# Reading a nanobody interface on a GyrI-like protein

The surface this nanobody covers is rich in lysines. It combines a helical face, where tyrosines and a methionine lie exposed, with neighboring loops that mix leucines and charged side chains. It belongs to a bacterial GyrI-like small molecule binding domain-containing protein.

Target sequence: MKYEWKKADKELYLPKNKPVLVTVPAFNFFMMEGKGDPSSESFSEQVGLLYSLAYSVKMMPKKGITPEGYYEFSVFPLEGIWDLVEEAKVKETLDKDDFKYTIMIRQPDFVTERLAQDVLAGVKEKKPHPFLDRVRFGQLEEGLCLQMLHIGPYDEEFKSFSLMEDYCRKHNFRRKTKIHREIYLSDPRRTQPDKLKTVLRFKVENSLSSD

Starting nanobody (VHH), 126 residues: EVQLLESGGGEVQPGGSLRLSCAASGFDTSNFDLSWYRQAPGKQREWVSTIAFNGETYYAESVKGRFTISRDNAKNTLYLQMSSLRAEDTAVYYCAAEAVDLDPDDDPINEQLEYWGQGTLVTVKP

A model of the two together, with the target as the first chain:
Amino acid sequence: MKYEWKKADKELYLPKNKPVLVTVPAFNFFMMEGKGDPSSESFSEQVGLLYSLAYSVKMMPKKGITPEGYYEFSVFPLEGIWDLVEEAKVKETLDKDDFKYTIMIRQPDFVTERLAQDVLAGVKEKKPHPFLDRVRFGQLEEGLCLQMLHIGPYDEEFKSFSLMEDYCRKHNFRRKTKIHREIYLSDPRRTQPDKLKTVLRFKVENSLSSD
Amino acid sequence: EVQLLESGGGEVQPGGSLRLSCAASGFDTSNFDLSWYRQAPGKQREWVSTIAFNGETYYAESVKGRFTISRDNAKNTLYLQMSSLRAEDTAVYYCAAEAVDLDPDDDPINEQLEYWGQGTLVTVKP
Repeated sequence: MKYEWKKADKELYLPKNKPVLVTVPAFNFFMMEGKGDPSSESFSEQVGLLYSLAYSVKMMPKKGITPEGYYEFSVFPLEGIWDLVEEAKVKETLDKDDFKYTIMIRQPDFVTERLAQDVLAGVKEKKPHPFLDRVRFGQLEEGLCLQMLHIGPYDEEFKSFSLMEDYCRKHNFRRKTKIHREIYLSDPRRTQPDKLKTVLRFKVENSLSSD
Repeated sequence: EVQLLESGGGEVQPGGSLRLSCAASGFDTSNFDLSWYRQAPGKQREWVSTIAFNGETYYAESVKGRFTISRDNAKNTLYLQMSSLRAEDTAVYYCAAEAVDLDPDDDPINEQLEYWGQGTLVTVKP
């Protein structure tokens, strides 16, 4: 049986084009932190290194190494956590160099810290790259969130965030921070901007229960 | 109709070369991992090589250094360049495509996530 996140985790990854509440459980990730313009070649290299790590896990049994608890799985989508660098929080205008981010790829539950370190060491030996020193493996849990599917260019995401904020006001929820999560369902190198699909998500709390 | 069609198989002398092609129709392979498998007579099907949607390549130990996988997204085609062929490379070679992401317009319950070709025979003469 193959674990396919499109089927198994449909509520998390394939929401409709309208706001919906979800509770996001703890997952394990290969992660890399960075700053600056996401359109840069440096960012593209970081994304490629994360996929190299994820595929190294997926391909282990085909190379004769079957980790304890291994099951066949589809490589999970790229995700990003987005925020502003401290220097930019005082600016009147923002540019692309003002972002800080953590990009990540979820790993199946059989990937332990030990296995993750072995995989990272193997990739470092095969494809030495200074950005691999930024990689860490760890667990993140978002808990109660609001999310929706955004269809269209990344620079139009404010329209979807506006719908999500309206939902919060109407339903007595409060967005907890300006940090947000993106889950990339489309490859921007191969997808026209108006057809890009991205899950937008941020943490919320119930306003009434906090009273 | 969705189809994967292999070609380029045939007979070759030991140490020779062949190039296999797999033409896809009815879907866009850009969002797929593309693989070659092979099945020798009386043996189980075995994995040969994969080229991931992002261009990363992976090879079985038995073919590393002798086979090269590639893809041409504009032609919707997967290739396997085989060199230094040996008798143990004799097999029916299959291409396969595994979906990496969803087409957001498709119904995921009914979407076929994996496609296989019918195979092309490679024979390495004694």

All structures and outcomes here are computed, and none is measured in a laboratory. The variants form a ranked series, each made from and compared with the best design so far. Numbering runs sequentially along each chain and follows no antibody scheme.

## Trial 1: Y58F

What happens when the binder's Tyr58, in CDR2, loses its hydroxyl?

Result: Y58F is predicted to improve binding and is carried forward. The tyrosine rests against the target's Met59, while phenylalanine lies against both Met59 and Tyr55. This helical patch probably suits a wholly nonpolar ring, which has no hydroxyl needing water or a hydrogen-bond partner.

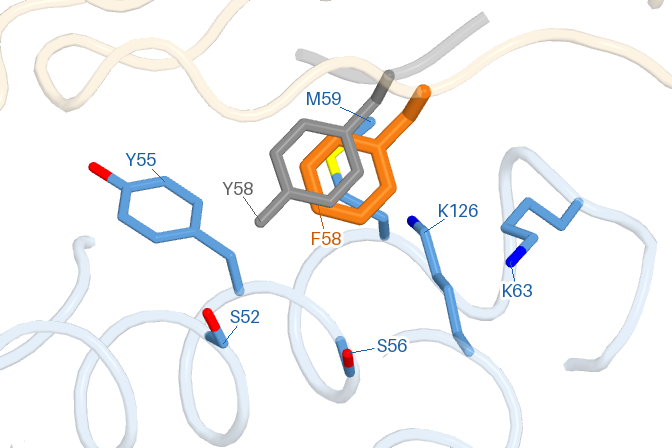
Y58F is shown with the old side chain in gray, the new one in orange and target residues, including Tyr55 and Met59, in blue. These views use one predicted model apiece and draw its polar contacts as dashes; the text goes by what most predictions agree on, which may be fewer bonds.

## Trial 2: D101F

How does the design respond when Asp101, in CDR3, trades its charge for an aromatic ring?

Result: D101F is computed to be strongly favorable and joins the best design so far. Aspartate contacts the target's Trp5 and forms a salt bridge with Lys6. Phenylalanine lies instead against the target loop of Leu185, Ser186 and Asp187.

Its neighbors gain too. The binder's Leu102 now packs against target Leu185 and shares a backbone-to-backbone hydrogen bond with it, and binder Asp103 adds a backbone hydrogen bond to target Lys197. The ring seems to seat this whole stretch of CDR3, outweighing the lost salt bridge.

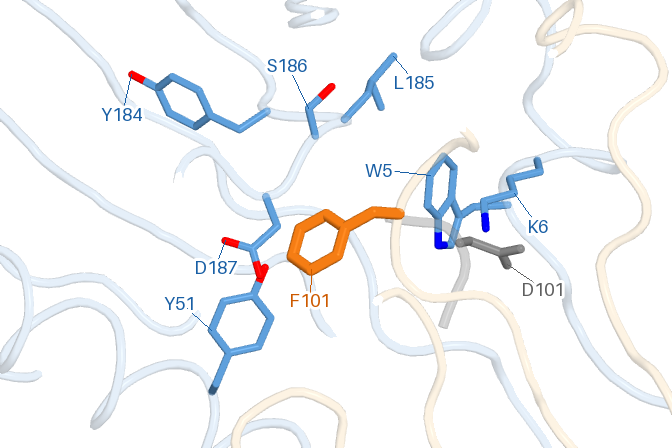
D101F is shown with target Trp5, Lys6, Leu185, Ser186 and Asp187.

## Trial 3: L113N

Does it matter whether the binder's Leu113, late in CDR3, becomes a polar asparagine?

Result: L113N scores about level with the best design so far, and leucine stays. Leucine touches the target's Glu4, Lys6 and Lys7. Asparagine gives up Lys7 but hydrogen-bonds to the other two, so polar contacts may roughly repay the lost packing.

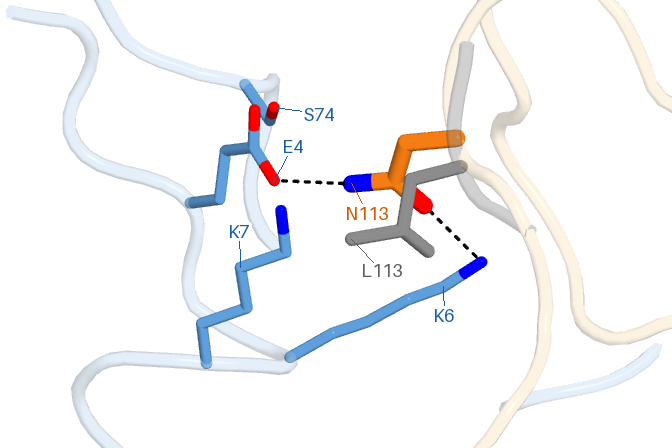
L113N is shown beside target Glu4, Lys6 and Lys7.

## Trial 4: F101R

What if the binder's Phe101 becomes a long, positively charged arginine?

Result: F101R is predicted to impair binding greatly, so phenylalanine remains. Arginine leaves the target's Leu185 loop and only grazes Trp5 and Lys6, and the binder shifts its pose. Binder Leu102 loses its packing and hydrogen bond with target Leu185, while binder Asp103 exchanges its backbone hydrogen bond to target Lys197 for a salt bridge. That bridge and a new contact between binder Pro104 and target Leu14 apparently cannot replace the ring.

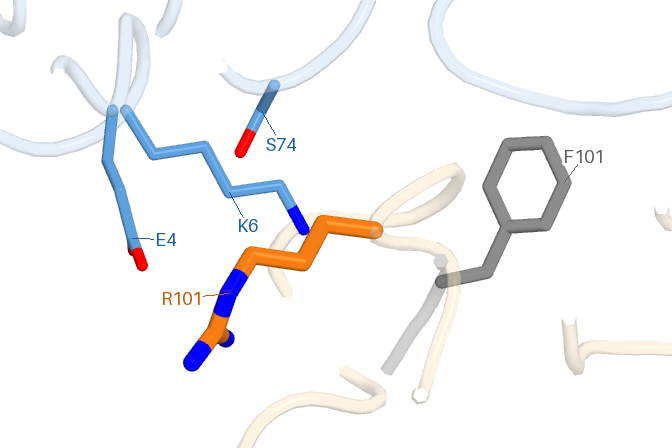
F101R is shown near target Glu4, Lys6 and Ser74, with the old binder laid onto the new pose.

## Trial 5: F101Y

And if that same CDR3 ring gains a hydroxyl?

Result: F101Y scores below the best design so far and is set aside. Tyrosine covers the same target residues, Leu185 through Asp187, and binder Pro104 gains contact with target Thr191. However, the backbone hydrogen bond from binder Asp103 to target Lys197 disappears. The hydroxyl may be costly to bury, or it may nudge CDR3 out of position.

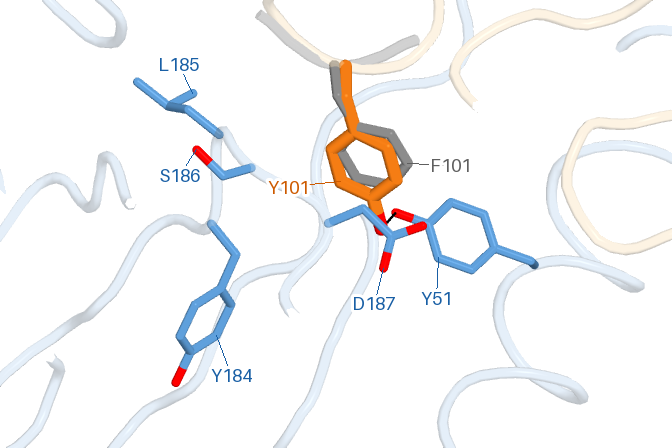
F101Y is shown with target Tyr51 and Tyr184 through Asp187.

## Trial 6: F58L and L102V

What follows when two nonpolar binder residues shrink, Phe58 in CDR2 and Leu102 in CDR3?

Result: The pair is computed to be unfavorable and is not kept. Leu58 retains the target's Met59 but loses Tyr55. Val102 keeps its packing and backbone hydrogen bond with target Leu185 but no longer reaches Lys6, Leu14 or Lys197. Although binder Phe101 gains a backbone hydrogen bond to target Lys6, thinner packing is the likely cost, and either replacement could be responsible.

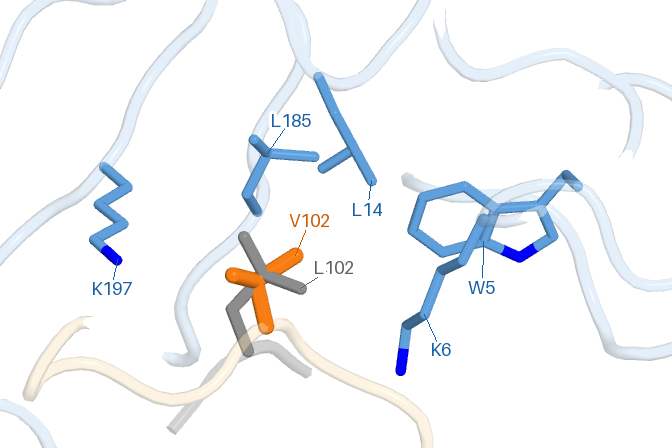
L102V is shown among target Lys6, Leu14, Leu185 and Lys197.

## Trial 7: D33M and A99W

How does the binder fare with methionine for Asp33 in CDR1 and tryptophan for Ala99 in CDR3?

Result: This variant scores far below the best design so far and is dropped. Beforehand, Asp33 packs against and hydrogen-bonds to the target's Tyr55, while Ala99 just brushes target Lys6. The variant cannot be placed reliably on the target, so its contacts are unknown. A lost hydrogen bond, crowding by tryptophan, or both could explain the outcome.

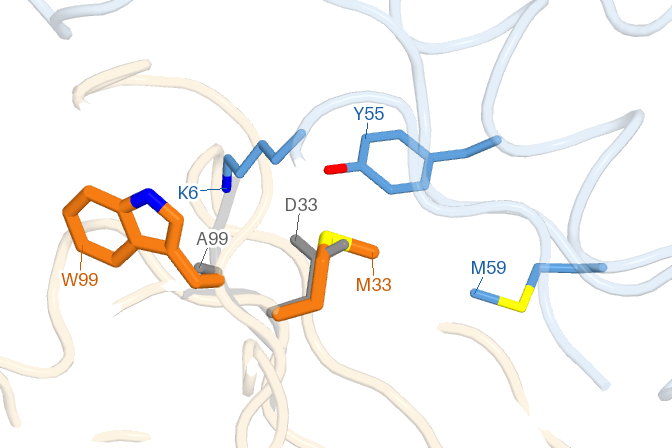
D33M and A99W are shown near target Lys6, Tyr55 and Met59, with the variant laid onto the earlier design's pose.

## Trial 8: F53Y and D103N

What comes of adding a hydroxyl to Phe53 in CDR2 while turning Asp103 in CDR3 into an amide?

Result: Together they are predicted to impair binding, and neither is retained. Tyr53 still lies against the target's Tyr51 and Tyr55, and Asn103 keeps the backbone hydrogen bond to target Lys197. The binder's Ser30 and Pro104 even gain contacts, with target Arg190 and Thr191 respectively. The contacts do not explain this decline.

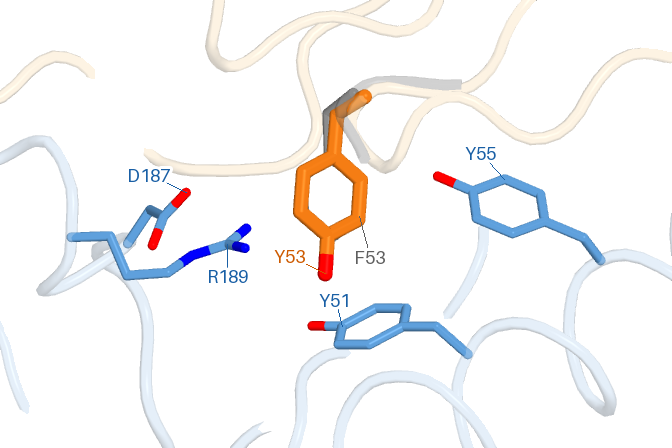
F53Y is shown with target Tyr51, Tyr55, Asp187 and Arg189.

## Trial 9: I109L and L113D

What if CDR3 carries leucine in place of Ile109 and aspartate in place of Leu113?

Result: The pair is computed to be about neutral, leaving the best design so far unchanged. Leu109 settles against the target's Lys10, which isoleucine scarcely reaches, and binder Ser30 gains contact with target Arg190. Asp113 forms a salt bridge with target Lys6, but it loses Lys7 and sits near the negative Glu4. These gains and costs may cancel.

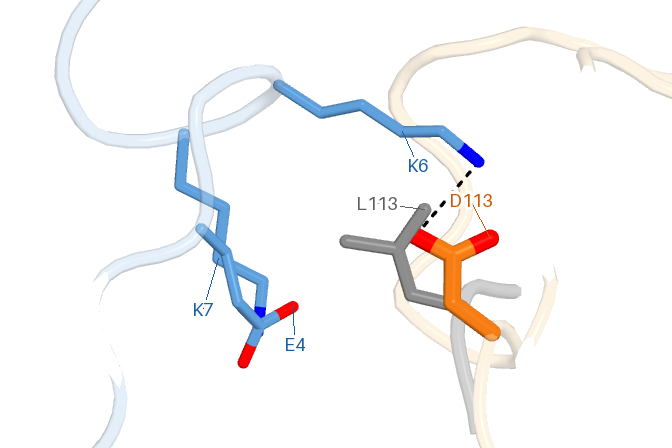
L113D is shown beside target Glu4, Lys6 and Lys7.

## Trial 10: D33S and L113I

How do a small serine for Asp33 in CDR1 and an isoleucine for Leu113 in CDR3 affect the design?

Result: They are computed to be strongly unfavorable and are discarded. No dependable binding arrangement emerges to show what becomes of Asp33's hydrogen bond to target Tyr55, or of Leu113's packing against target Glu4, Lys6 and Lys7. Binder position 113 tolerates other replacements, and both variants lacking Asp33 fare badly. Suspicion therefore falls on D33S, although no trial isolates it.

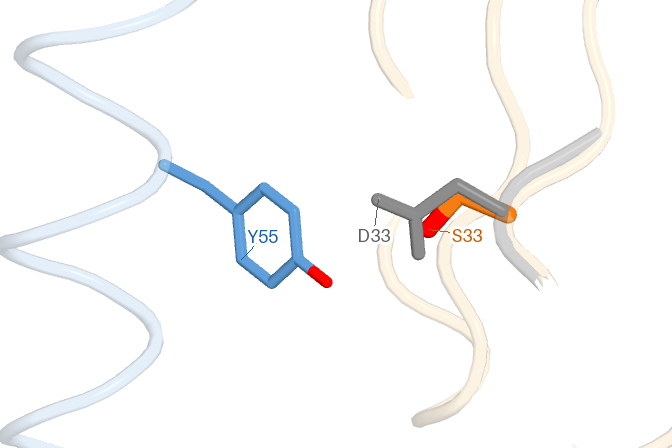
D33S is shown beside target Tyr55, with the variant laid onto the earlier design's pose.

## Trial 11: F53H and E98D

What happens when Phe53 in CDR2 becomes histidine and Glu98 in CDR3 shortens to aspartate?

Result: The combination is predicted to impair binding severely and is not adopted. His53 stays against the target's Tyr51 and Tyr55, adding a hydrogen bond to the latter. Glu98 forms salt bridges with target Lys2 and Lys58 and a hydrogen bond with Ser74, whereas Asp98 keeps only the Lys2 bridge. The shorter acid probably cannot span both lysines, though the more polar ring may also contribute.

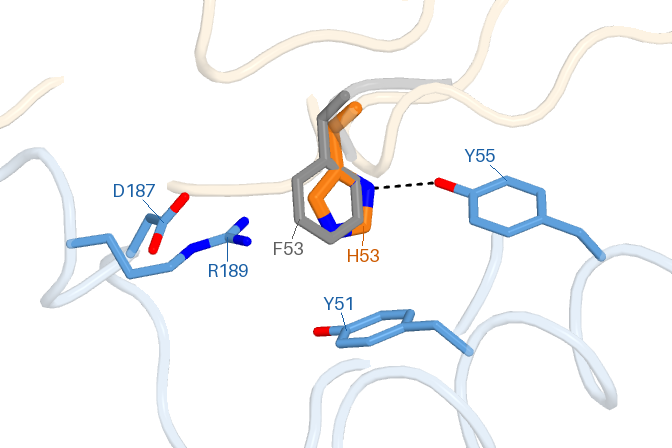
F53H is shown with target Tyr51, Tyr55, Asp187 and Arg189.

## Trial 12: F101V and D105L

Where does the design rank with two aliphatic replacements in CDR3, valine for Phe101 and leucine for Asp105?

Result: It scores far below the best design so far, which stands. Valine only skims the target's Lys6 and Leu185, giving up the ring's broad contact with the loop. Leu105 cannot make aspartate's salt bridge to target Lys195, and binder Asp103 loses its backbone hydrogen bond to target Lys197. Framework Trp47 gains contact with target Met59, apparently too little to offset losses at both replaced positions.

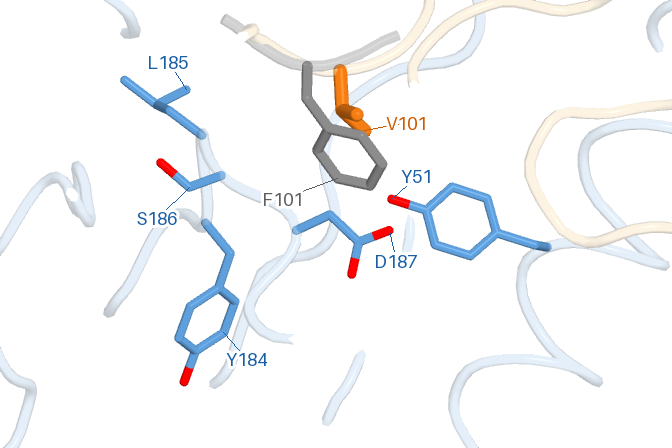
F101V is shown with target Tyr51 and Tyr184 through Asp187.

## Trial 13: E98R

What does reversing the charge of the binder's Glu98 do?

Result: E98R is computed to be highly unfavorable, so glutamate stays. The variant has no trustworthy modelled position on the target. Glutamate pairs with the target's Lys2 and Lys58, and arginine would presumably turn that attraction into repulsion.

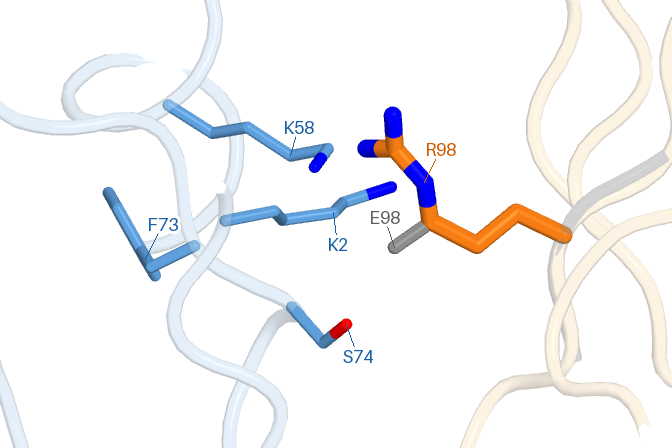
E98R is shown near target Lys2, Lys58 and Ser74, with the variant laid onto the earlier design's pose.

## Trial 14: A99L and I109D

What if, within CDR3, Ala99 grows to leucine while Ile109 becomes aspartate?

Result: The pair is predicted to improve binding, and both replacements enter the best design so far. Where alanine hardly meets the target's Lys6, Leu99 packs against it and makes a backbone hydrogen bond to it. Like isoleucine, Asp109 makes only glancing contact, though its charge may suit the nearby target Lys7 and Lys10.

Elsewhere, binder Asp103 gains packing and a salt bridge with target Lys197, and binder Ser30 meets target Arg190. Binder Leu102 lets go of target Leu14 and Leu185, including the backbone hydrogen bond. The net benefit cannot be assigned to either replacement alone.

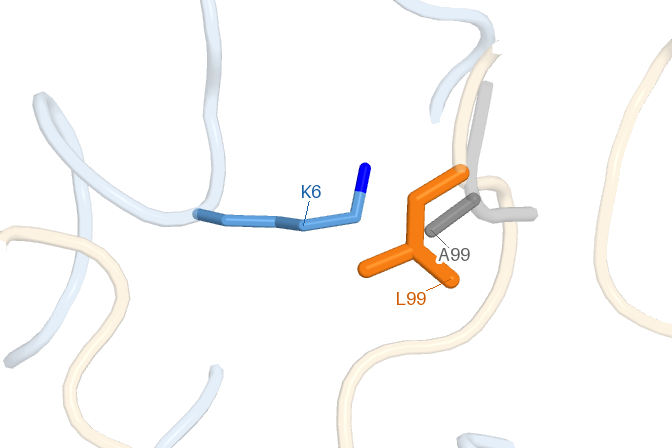
A99L is shown beside target Lys6.

## Trial 15: N54F and D103G

How does a ring in place of Asn54 in CDR2 combine with glycine in place of Asp103 in CDR3?

Result: Predicted binding is essentially unchanged, and the pair is not carried forward. Asn54 lies at the fringe of the target's Tyr51 and Arg189, whereas Phe54 rests against target Tyr51, Ser52 and Tyr55. Gly103 forfeits the packing and salt bridge with target Lys197, and binder Ser30 loses target Arg190. A gain in CDR2 plausibly balances these losses.

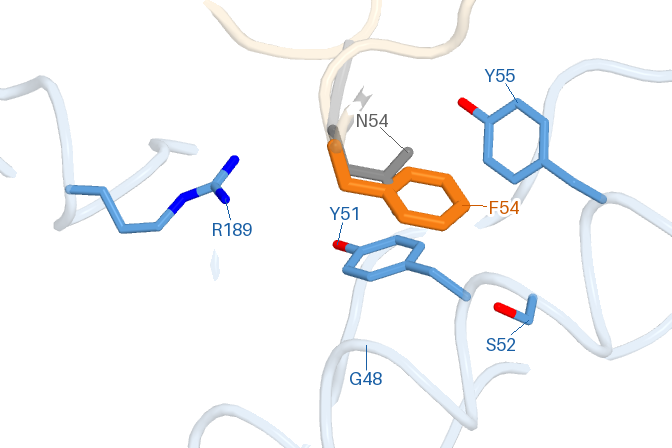
N54F is shown with target Tyr51, Ser52, Tyr55 and Arg189.

## Trial 16: E98I

What happens when the binder's Glu98 becomes an uncharged, branched isoleucine?

Result: E98I scores far below the best design so far and is rejected. Isoleucine cannot form glutamate's salt bridges to target Lys2 and Lys58, and the modelled complex is too uncertain to read. Since a neutral replacement fares badly as well as a positive one, the site seems to need the acid itself.

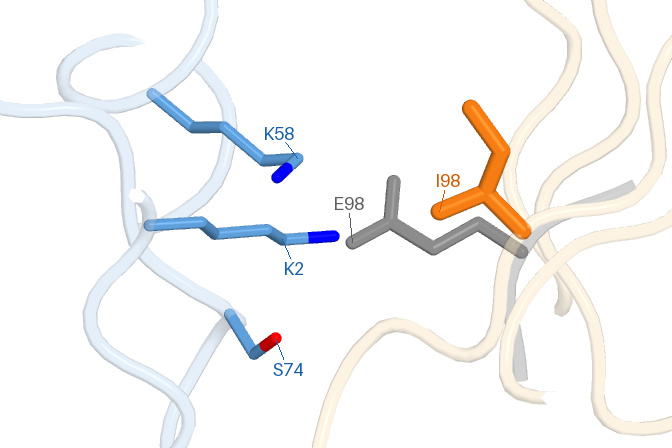
E98I is shown near target Lys2, Lys58 and Ser74, with the variant laid onto the earlier design's pose.

## The design with Y58F, A99L, D101F and I109D

The overall best is the variant from trial 14. It scores far above the start, and its interface is predicted with confidence.

Final sequence: EVQLLESGGGEVQPGGSLRLSCAASGFDTSNFDLSWYRQAPGKQREWVSTIAFNGETFYAESVKGRFTISRDNAKNTLYLQMSSLRAEDTAVYYCAAELVFLDPDDDPDNEQLEYWGQGTLVTVKP

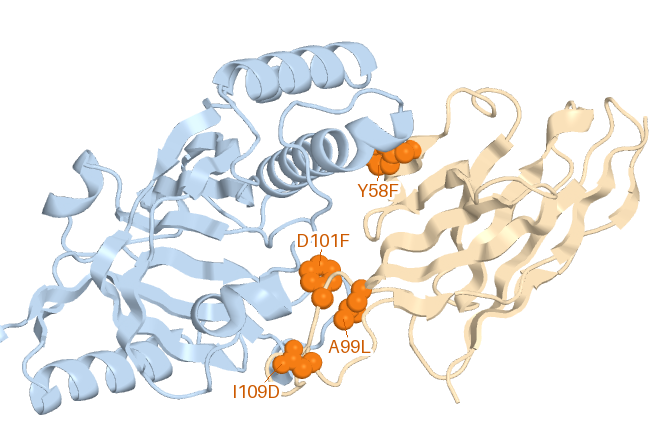
The whole final complex is shown with the target in pale blue, the binder in pale orange and the side chains that differ from the start as orange spheres.

## What does this target want from a binder?

On the target's helical face of Tyr51, Tyr55 and Met59, the predictions favor nonpolar rings: phenylalanine at binder position 58 and, less certainly, at 53. They also favor keeping binder Asp33 as a hydrogen-bond partner for target Tyr55, though that evidence comes from paired replacements.

In CDR3, they favor phenylalanine at 101 against the target's Leu185 loop, and glutamate at 98, with the charge and reach to join target Lys2 and Lys58. Binder Leu99 and Asp109 are favored as a pair, and the acids at 103, 105 and 107 complement target Lys197 and Lys10. Binder position 113 is comparatively tolerant.

The predictions argue against charge or a hydroxyl at 101, losing the acid at 98, and shrinking 58 and 102 together. Even on this lysine-rich surface, they favor choosing each side chain for its own patch, with acids where they reach lysines and nonpolar rings where they can pack broadly.